# A nanobody against a PepSY domain

This site asks a binder to cover greasy side chains and pair with backbone while fitting in among charged groups. The target, a PepSY domain-containing protein from Rhodobacterales, offers isoleucines and a leucine in and beside its strands, with acidic residues and lysines close by. Burying the hydrophobic surface releases water, but any polar group buried along with it needs a new partner.

The target sequence: MLKRSVQILALATLIPVAALASSDKPSPDVEAKIRATLTEQGYEVRKVEKEDGEYEAYALKDGQKLEIYMNDKMEIIRIEED

The starting nanobody (VHH): QVQLVESGGGLVQPGGSLRLSCAASGSISSIELMGWYRQAPGEQRESVASMTSIGGTYYADSVKGRFTISRDNAKNTVALQMNSLKPEDTAVYYCHAFIFASGRWSNYWGQGTQVTVSS

Modelled complex:
């Protein structure tokens, strides 16, 4: 009578969470102010992200894709072509 | 062709003042943003000050209260009054503009003007 329990420990490969793009989202209040400010200046805002203490708005102007960098005082720091 | 032409750089002692000027010329339909960047040796180029077509301004924290940007939309010019200059302000200063020309928005740059603050 031979009972051999061989437990092979299956190595669960923990897939590291794929480097999630930063979940840094602006607060709803800041995003609303950015959208209002840029819309008033003729931009169509598609998305707003927070990055390293700055805000990056992805926007259209005259059919052209742009990236607009702003601070929390609603000041435009720079504009980059997409 | 659009061109940005800068002037006003030079050598000054700490605490001194300089005024930079820049004019945009060529077939320009619209200028949304005009301003100044700077780059010191071994550093990345950084935005110093800018002004939108409706007068909104930005200043880097390191220059706030010492530098003043002004813009003449009729002449397509921008100027930077630099007061209370410090050795840390030493850099090549570039005029910058975001311009609608030839059917698209593009960033344009001047050739750069050297500002040196040294005792």
């Amino acid at each position: 009578m031979l009972k051999r329990s061989v437990q092979i420990l299956a190595l669960a490969t923990l897939i590291p969470v794929a480097a999630l793009a930063s979940s840094d989202k602006p607060s709803p209040d800041v995003e609303a102010k950015i959208r209002a400010t840029l819309t008033e200046q003729g931009y169509e805002v598609r998305k707003v992200e927070k990055e390293d203490g700055e805000y990056e708005a992805y926007a259209l102007k005259d059919g052209q894709k742009l990236e607009i960098y702003m601070n929390d005082k609603m000041e435009i720091i720079r504009i980059e072509e997409d | 062709q659009v061109q940005l032409v800068e002037s006003g750089g030079g050598l000054v002692q700490p605490g001194g003042s300089l005024r930079l000027s820049c004019a945009a010329s060529g077939s320009i339909s619209s200028i949304e943003l005009m301003g100044w960047y700077r780059q010191a040796p071994g550093e990345q180029r950084e935005s110093v000050a800018s002004m939108t077509s409706i007068g909104g301004t930005y200043y880097a924290d390191s220059v706030k209260g010492r530098f003043t940007i002004s813009r003449d939309n009729a002449k397509n010019t921008v100027a930077l009054q630099m007061n209370s200059l410090k050795p840390e302000d030493t850099a090549v200063y570039y005029c910058h503009a975001f311009i609608f020309a030839s059917g698209r928005w593009s960033n344009y740059w001047g050739q750069g003007t050297q500002v040196t603050v040294s005792s």

Residues are numbered sequentially along each chain, without an antibody numbering scheme. All structures and outcomes here are model predictions, and experiments might show something different. Each candidate makes changes to the baseline, the best design so far, which at first is the starting nanobody.

## CDR2 and CDR3 along the target's strand

The first candidate combines T57->N in CDR2 with N107->M in CDR3. T57 grazes the target's E75, while N107 hydrogen-bonds to the backbone of target I79 and uses its own backbone to bond with E81. Adding these changes is predicted to weaken binding. N57 still grazes E75. M107 keeps the E81 bond but only packs against I79, and binder W105 gains packing on target D62. The extra packing probably fails to repay the lost hydrogen bond, though neither change is tested alone.

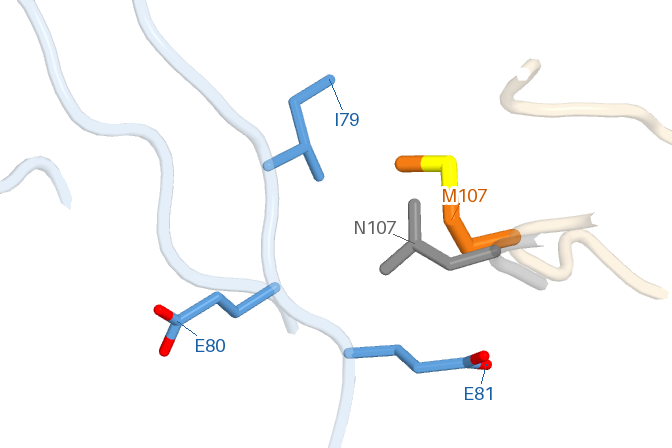
N107->M beside target I79, E80 and E81, with the old side chain gray, the new one orange and the target's residues blue. The close-ups each come from a single predicted structure, whose polar contacts are dashed; the discussion ignores those that don't recur across predictions.

Next is I54->M, at a CDR2 position that rests against Q41 in a target helix. This variant is expected to bind as well as the baseline. Methionine rests on Q41 too, so the contact does not seem to need isoleucine's branched shape.

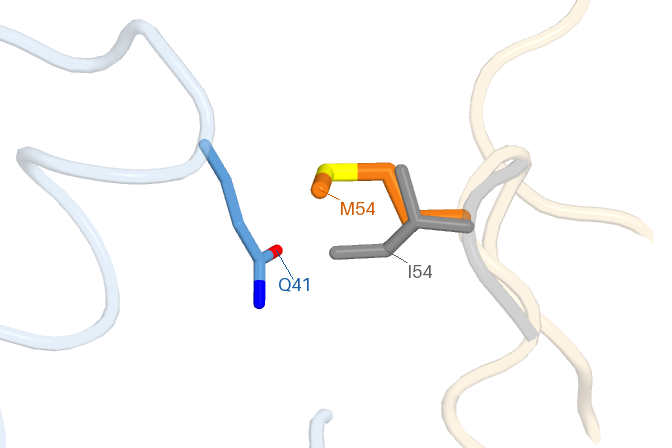
I54->M next to target Q41.

Y58->L in CDR2 comes with S106->G in CDR3. The Y58 ring lies against target E75 and I77, and S106 just reaches E81. Should this pair be adopted, the target is predicted to be held far more weakly. No reliable pose emerges. Leucine may be a poor substitute for a broad ring, and glycine may loosen CDR3, but the two effects cannot be separated.

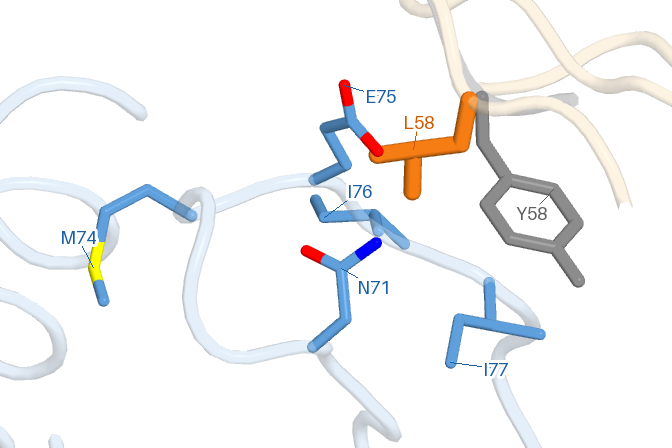
Y58->L, laid onto the baseline's pose, near target E75, I76 and I77.

The next candidate carries S50->Y, I54->H and S106->K. In CDR2, S50 hydrogen-bonds to the backbone of target I76 and I54 rests on Q41; S106 brushes E81. Together the changes are expected to weaken binding. H54 packs on Q41 and K106 on E81, but Y50 loses the backbone bond and only skims I77, while binder Y58 loses its packing on E75. A plausible cause is that tyrosine is too long to bond where serine did.

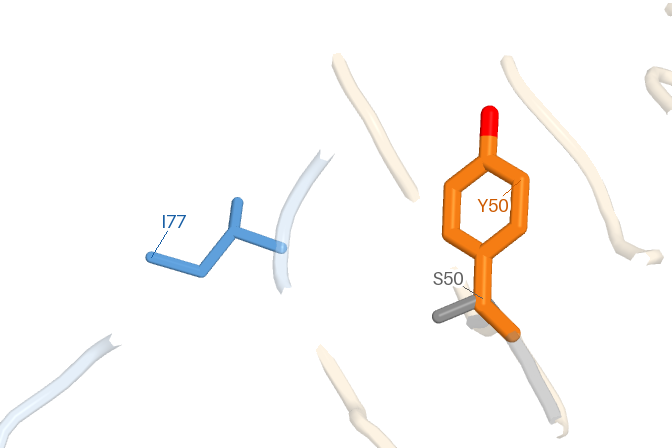
S50->Y near target I77, with the old binder laid onto the new pose.

## The hydrophobic patch and its surroundings

F98->Y is paired with S106->G. F98, in CDR3, sits on the target's L66 and I79, while S106 lightly touches E81. This variant is predicted to bind far less tightly than the baseline, and its placement is uncertain. A hydroxyl may be unwelcome on that hydrophobic patch, although the glycine could also contribute.

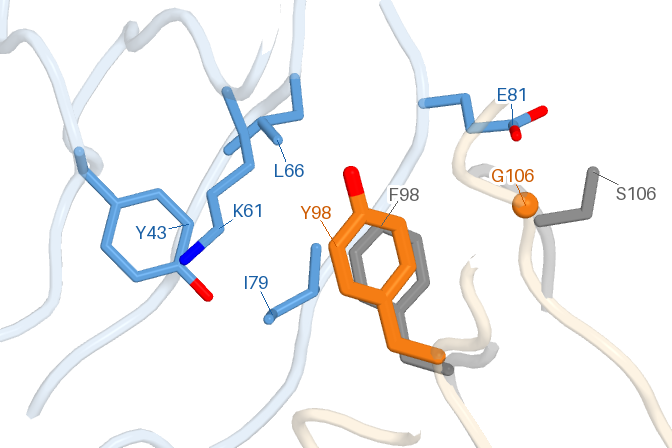
F98->Y and S106->G, with target L66, I79 and E81 among the residues drawn.

I54->P, Y58->S and S106->D arrive together, replacing the residues that meet target Q41, the E75 and I77 pair, and E81, respectively. Should they be adopted, the modelled hold on the target becomes much weaker, with no dependable pose. Each is a suspect: proline constrains the CDR2 backbone, serine gives up the ring's surface, and aspartate puts negative charge near E81.

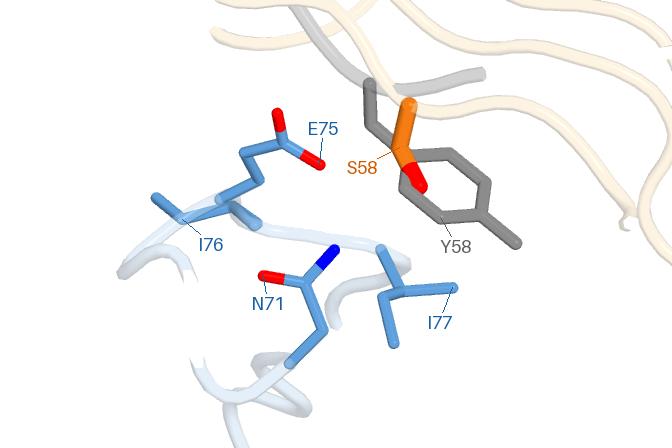
Y58->S near target N71, E75, I76 and I77.

F98->M and N107->Q alter the ring on target L66 and I79 and the amide that bonds to the I79 backbone. Adding both is expected to make binding far weaker. The complex cannot be modelled with confidence. Both swaps preserve general chemical character, which suggests that shape or reach matters at one or both positions.

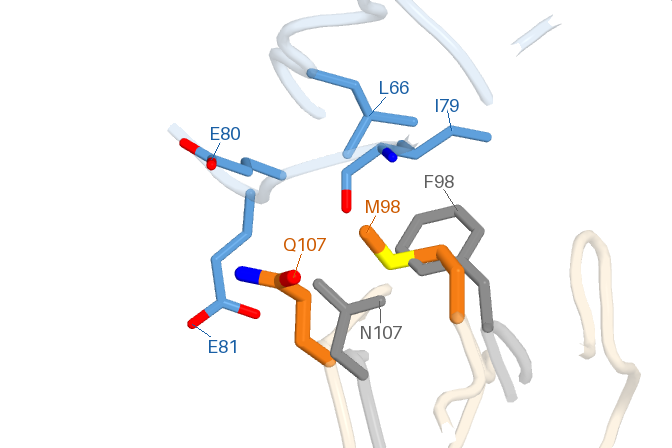
F98->M and N107->Q near target L66, I79, E80 and E81.

T52->F changes a small CDR2 residue that lightly touches target Q41 and I76. The variant is predicted to bind much less tightly than the baseline, and no convincing pose is found. Threonine's light contact apparently does not mean there is room to spare, and a phenyl ring may push the partners apart.

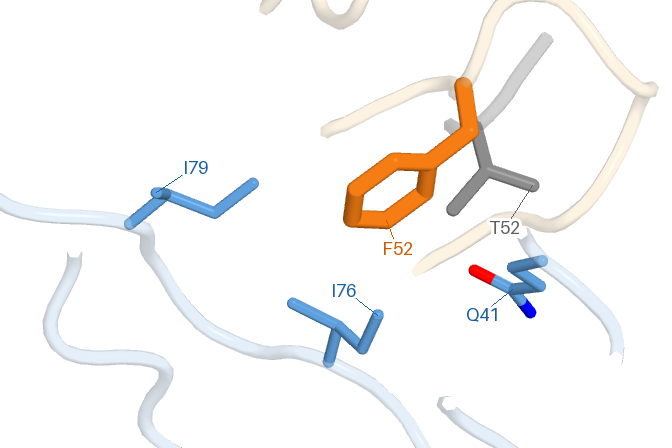
T52->F among target Q41, I76 and I79.

Now F98->Y is made alone, on the ring that covers target L66 and I79. Should it be adopted, the target is expected to be held far more weakly, again without a trustworthy pose. One added hydroxyl is therefore enough, with no help from S106->G. It probably either crowds the site or is buried without a hydrogen-bond partner.

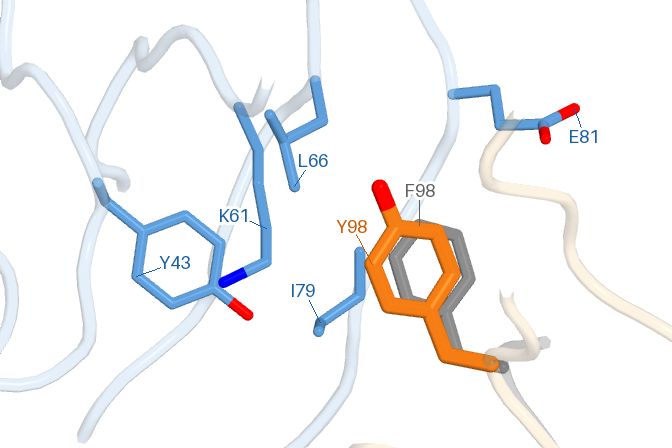
F98->Y with target Y43, K61, L66, I79 and E81.

Another candidate combines L33->I, F98->L and F100->E. L33, in CDR1, packs against target I76 and I79, F98 covers L66 and I79, and F100 in CDR3 grazes D62. Adding this set is predicted to weaken binding greatly, leaving the pose unresolved. The first two changes reshape the hydrophobic contact and the third brings an acid near an acid, so any of them could be responsible.

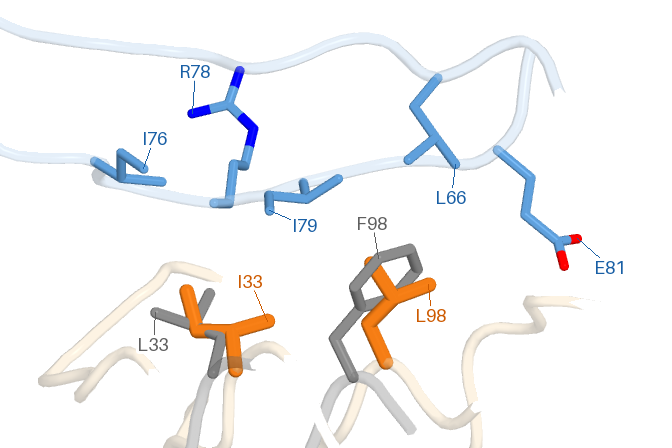
F98->L and L33->I near target L66, I76, R78, I79 and E81.

## The rim at Q41 and E81, and the strand between

I54->N, G56->S and S106->K are tried together. I54 rests on target Q41, G56 in CDR2 has no lasting target contact, and S106 brushes E81. This variant is predicted to bind more tightly than the baseline, and it becomes the new baseline with all three changes. N54 only grazes Q41, S56 makes no consistent contact, and K106 packs against E81. A positive side chain beside that acid is an attractive explanation, but K106 also appeared in the candidate with Y50, which fared worse, and it cannot take sole credit.

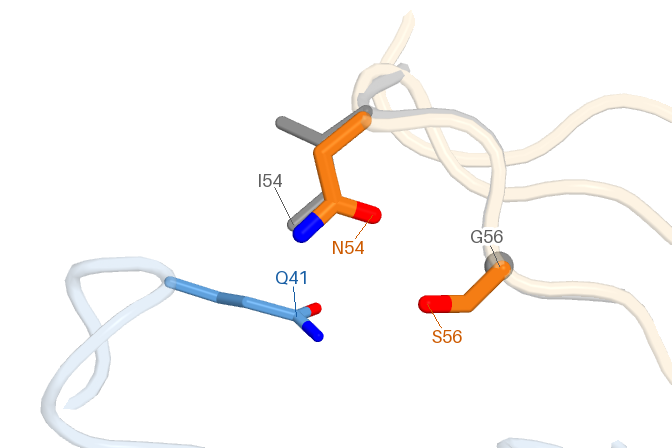
I54->N and G56->S near target Q41.

N54->K and Y58->F follow. N54 lightly touches target Q41, and Y58 lies on E75 and I77. Should the pair be adopted, the modelled hold on the target weakens. K54 gains a hydrogen bond to the backbone of target E40, and F58 keeps the ring's packing. These contacts do not explain the decline, which could come from the lysine or the missing hydroxyl.

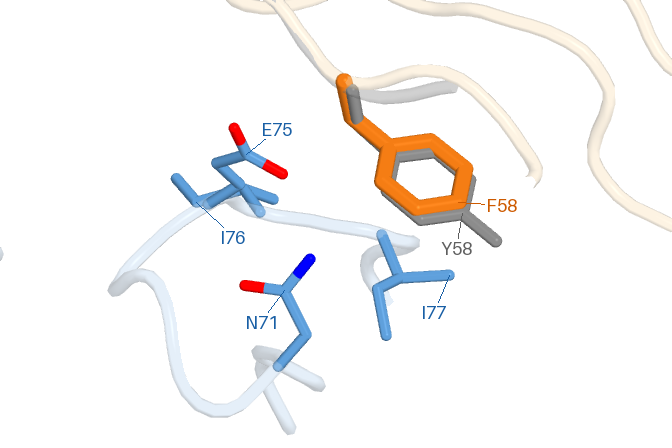
Y58->F beside target N71, E75, I76 and I77.

L33->E replaces the leucine that packs on target I76 and I79. Adding it is expected to make binding far weaker, and no credible pose remains. The likely reason is that a carboxylate pays heavily to shed its water, and isoleucine side chains offer nothing in return.

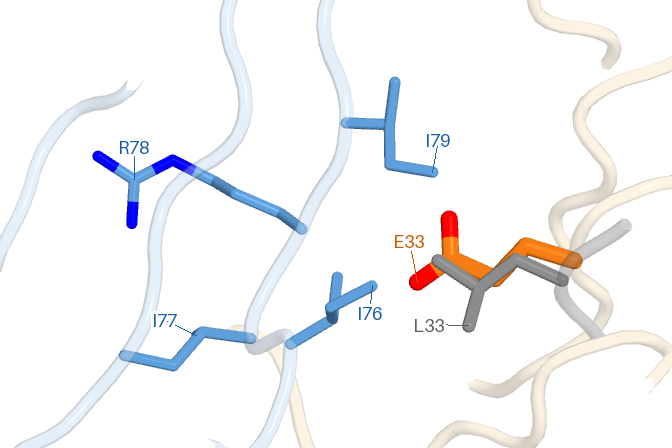
L33->E facing target I76, I77, R78 and I79.

R104->L changes the CDR3 arginine that forms a salt bridge with target E81. The variant is predicted to bind less tightly than the baseline. L104 packs on target Q64, but the salt bridge is gone and binder K106 no longer packs on E81. Charge pairing seems to be worth more here than a small nonpolar contact.

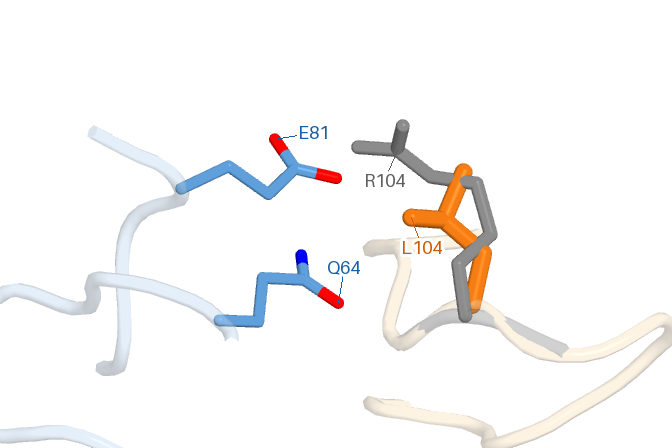
R104->L with target Q64 and E81.

Y58->W enlarges the ring lying on target E75 and I77. Should it be adopted, the target is expected to be held about equally tightly, so the baseline keeps tyrosine. Tryptophan covers the same residues, and binder L33 gains packing on target R78. The position appears to have room for a larger ring without rewarding it.

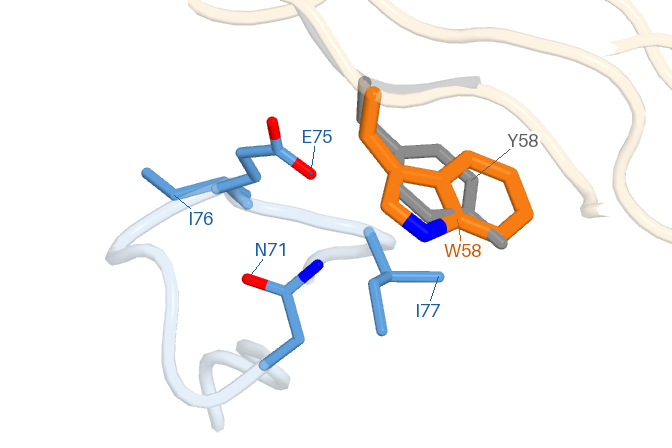
Y58->W against target E75 and I77, with N71 and I76 nearby.

K106->R exchanges the lysine packed against target E81 for another positive residue. Adding it makes no real difference to predicted binding, and lysine stays. R106 only brushes E81, and binder T52 loses packing on target I76. The shared charge may matter more than the exact fit.

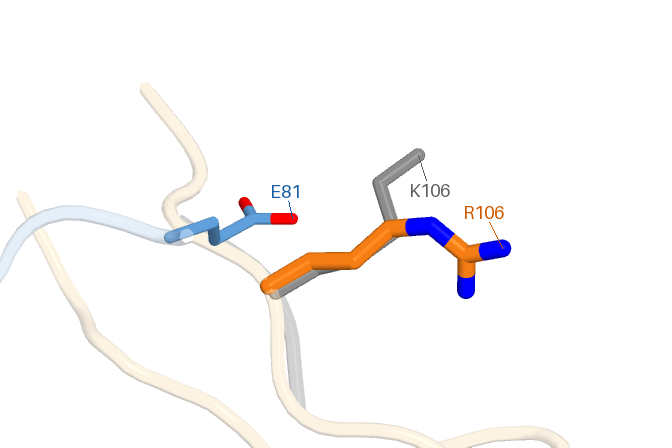
K106->R beside target E81, with the old binder laid onto the new pose.

## The I76 region and the CDR3 loop

L33->P, S50->N and F98->A make up the next candidate. L33 and F98 between them cover target L66, I76 and I79, and S50 bonds to the I76 backbone. This variant is predicted to bind far less tightly than the baseline and has no reliable pose. Shrinking both hydrophobic residues probably strips away much of the central packing, and the result says little about asparagine itself.

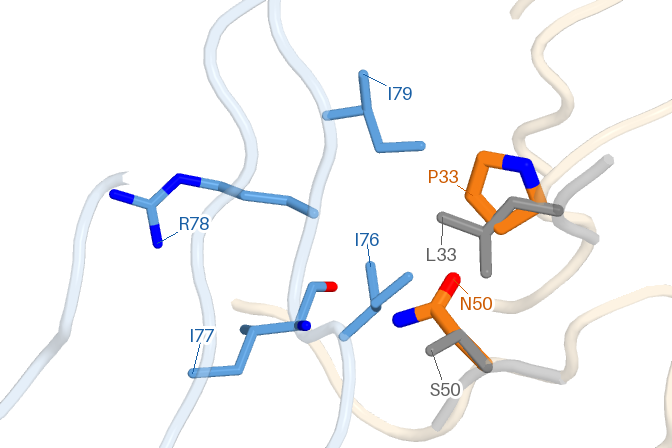
L33->P and S50->N, laid onto the baseline's pose, near target I76, I77, R78 and I79.

S50->N is then made alone, replacing the serine bonded to the backbone of target I76. Should it be adopted, the target is predicted to be held more tightly, and the change joins the baseline. N50 bonds to the backbone of both I76 and I77, although binder T52 loses packing on I76. A compact amide that can donate and accept hydrogen bonds seems to suit this backbone, where tyrosine found no bond. The previous candidate's loss thus points to L33->P, F98->A or both.

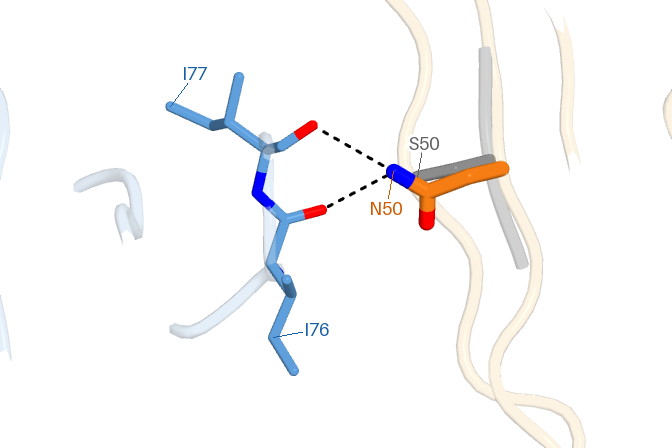
S50->N beside target I76 and I77.

T57->A comes with W105->G. T57 grazes target E75. W105, in CDR3, packs on target K61, hydrogen-bonds to D62 and bonds through its backbone to Q64. Adding the pair is expected to tighten binding, and both changes enter the baseline. A57 still grazes E75, and G105 keeps only the Q64 bond. Binder E32, in CDR1, now packs and forms a salt bridge with target K61 and hydrogen-bonds to Y43. Meanwhile, binder S47 loses its bond to the I77 backbone, and N107 its backbone bond to E81. Removing the bulky indole may let E32 reach K61, though neither change is isolated.

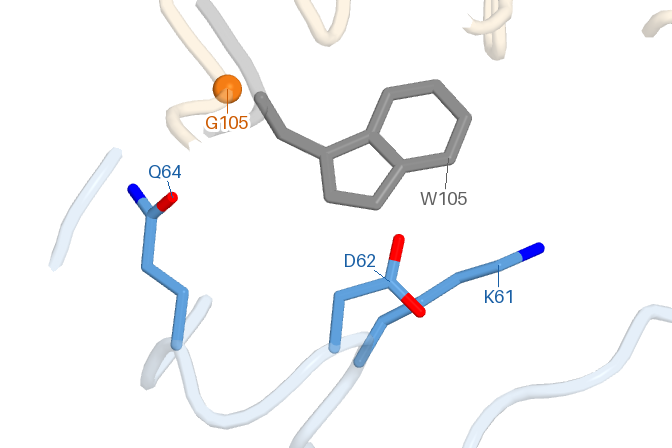
W105->G near target K61, D62 and Q64.

## What the target asks of a binder

This last baseline is the best design overall. It carries S50->N, I54->N, G56->S, T57->A, W105->G and S106->K, has a confidently modelled interface, and is predicted to bind far more tightly than the starting nanobody.

Its sequence: QVQLVESGGGLVQPGGSLRLSCAASGSISSIELMGWYRQAPGEQRESVANMTSNGSAYYADSVKGRFTISRDNAKNTVALQMNSLKPEDTAVYYCHAFIFASGRGKNYWGQGTQVTVSS

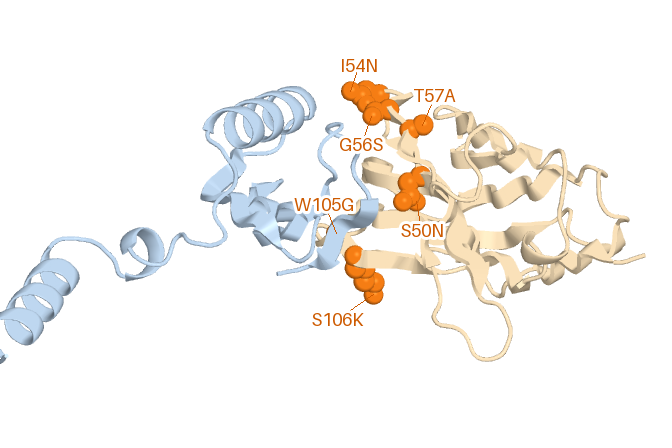
The whole final complex, with the target pale blue, the binder pale orange and the side chains that differ from the start as orange spheres.

The predictions favor a closely fitted hydrophobic center, with binder L33 on target I76, R78 and I79, and F98 on L66 and I79. Beside it they favor a small residue at binder position 52 and a large aromatic at 58, either tyrosine or tryptophan, over target E75 and I77. Short amides suit the target's backbone. In the final model, N50 bonds to the backbone of I77, while N107 bonds to that of I79 and also to E80.

At the rim, the predictions favor complementary charges: binder R104 and a lysine or arginine at 106 near target E81, and binder E32 at target K61 and Y43. The E32 contacts appear alongside glycine at 105, which still bonds to target Q64 through its backbone.

The changes to avoid, on these predictions, are a charge at binder position 33, a hydroxyl on the ring at 98, a bulky ring at 52 and loss of the salt bridge from 104. Evidence from combined changes also argues, less firmly, against a large residue at 50, a small one at 58 and replacing the asparagine at 107.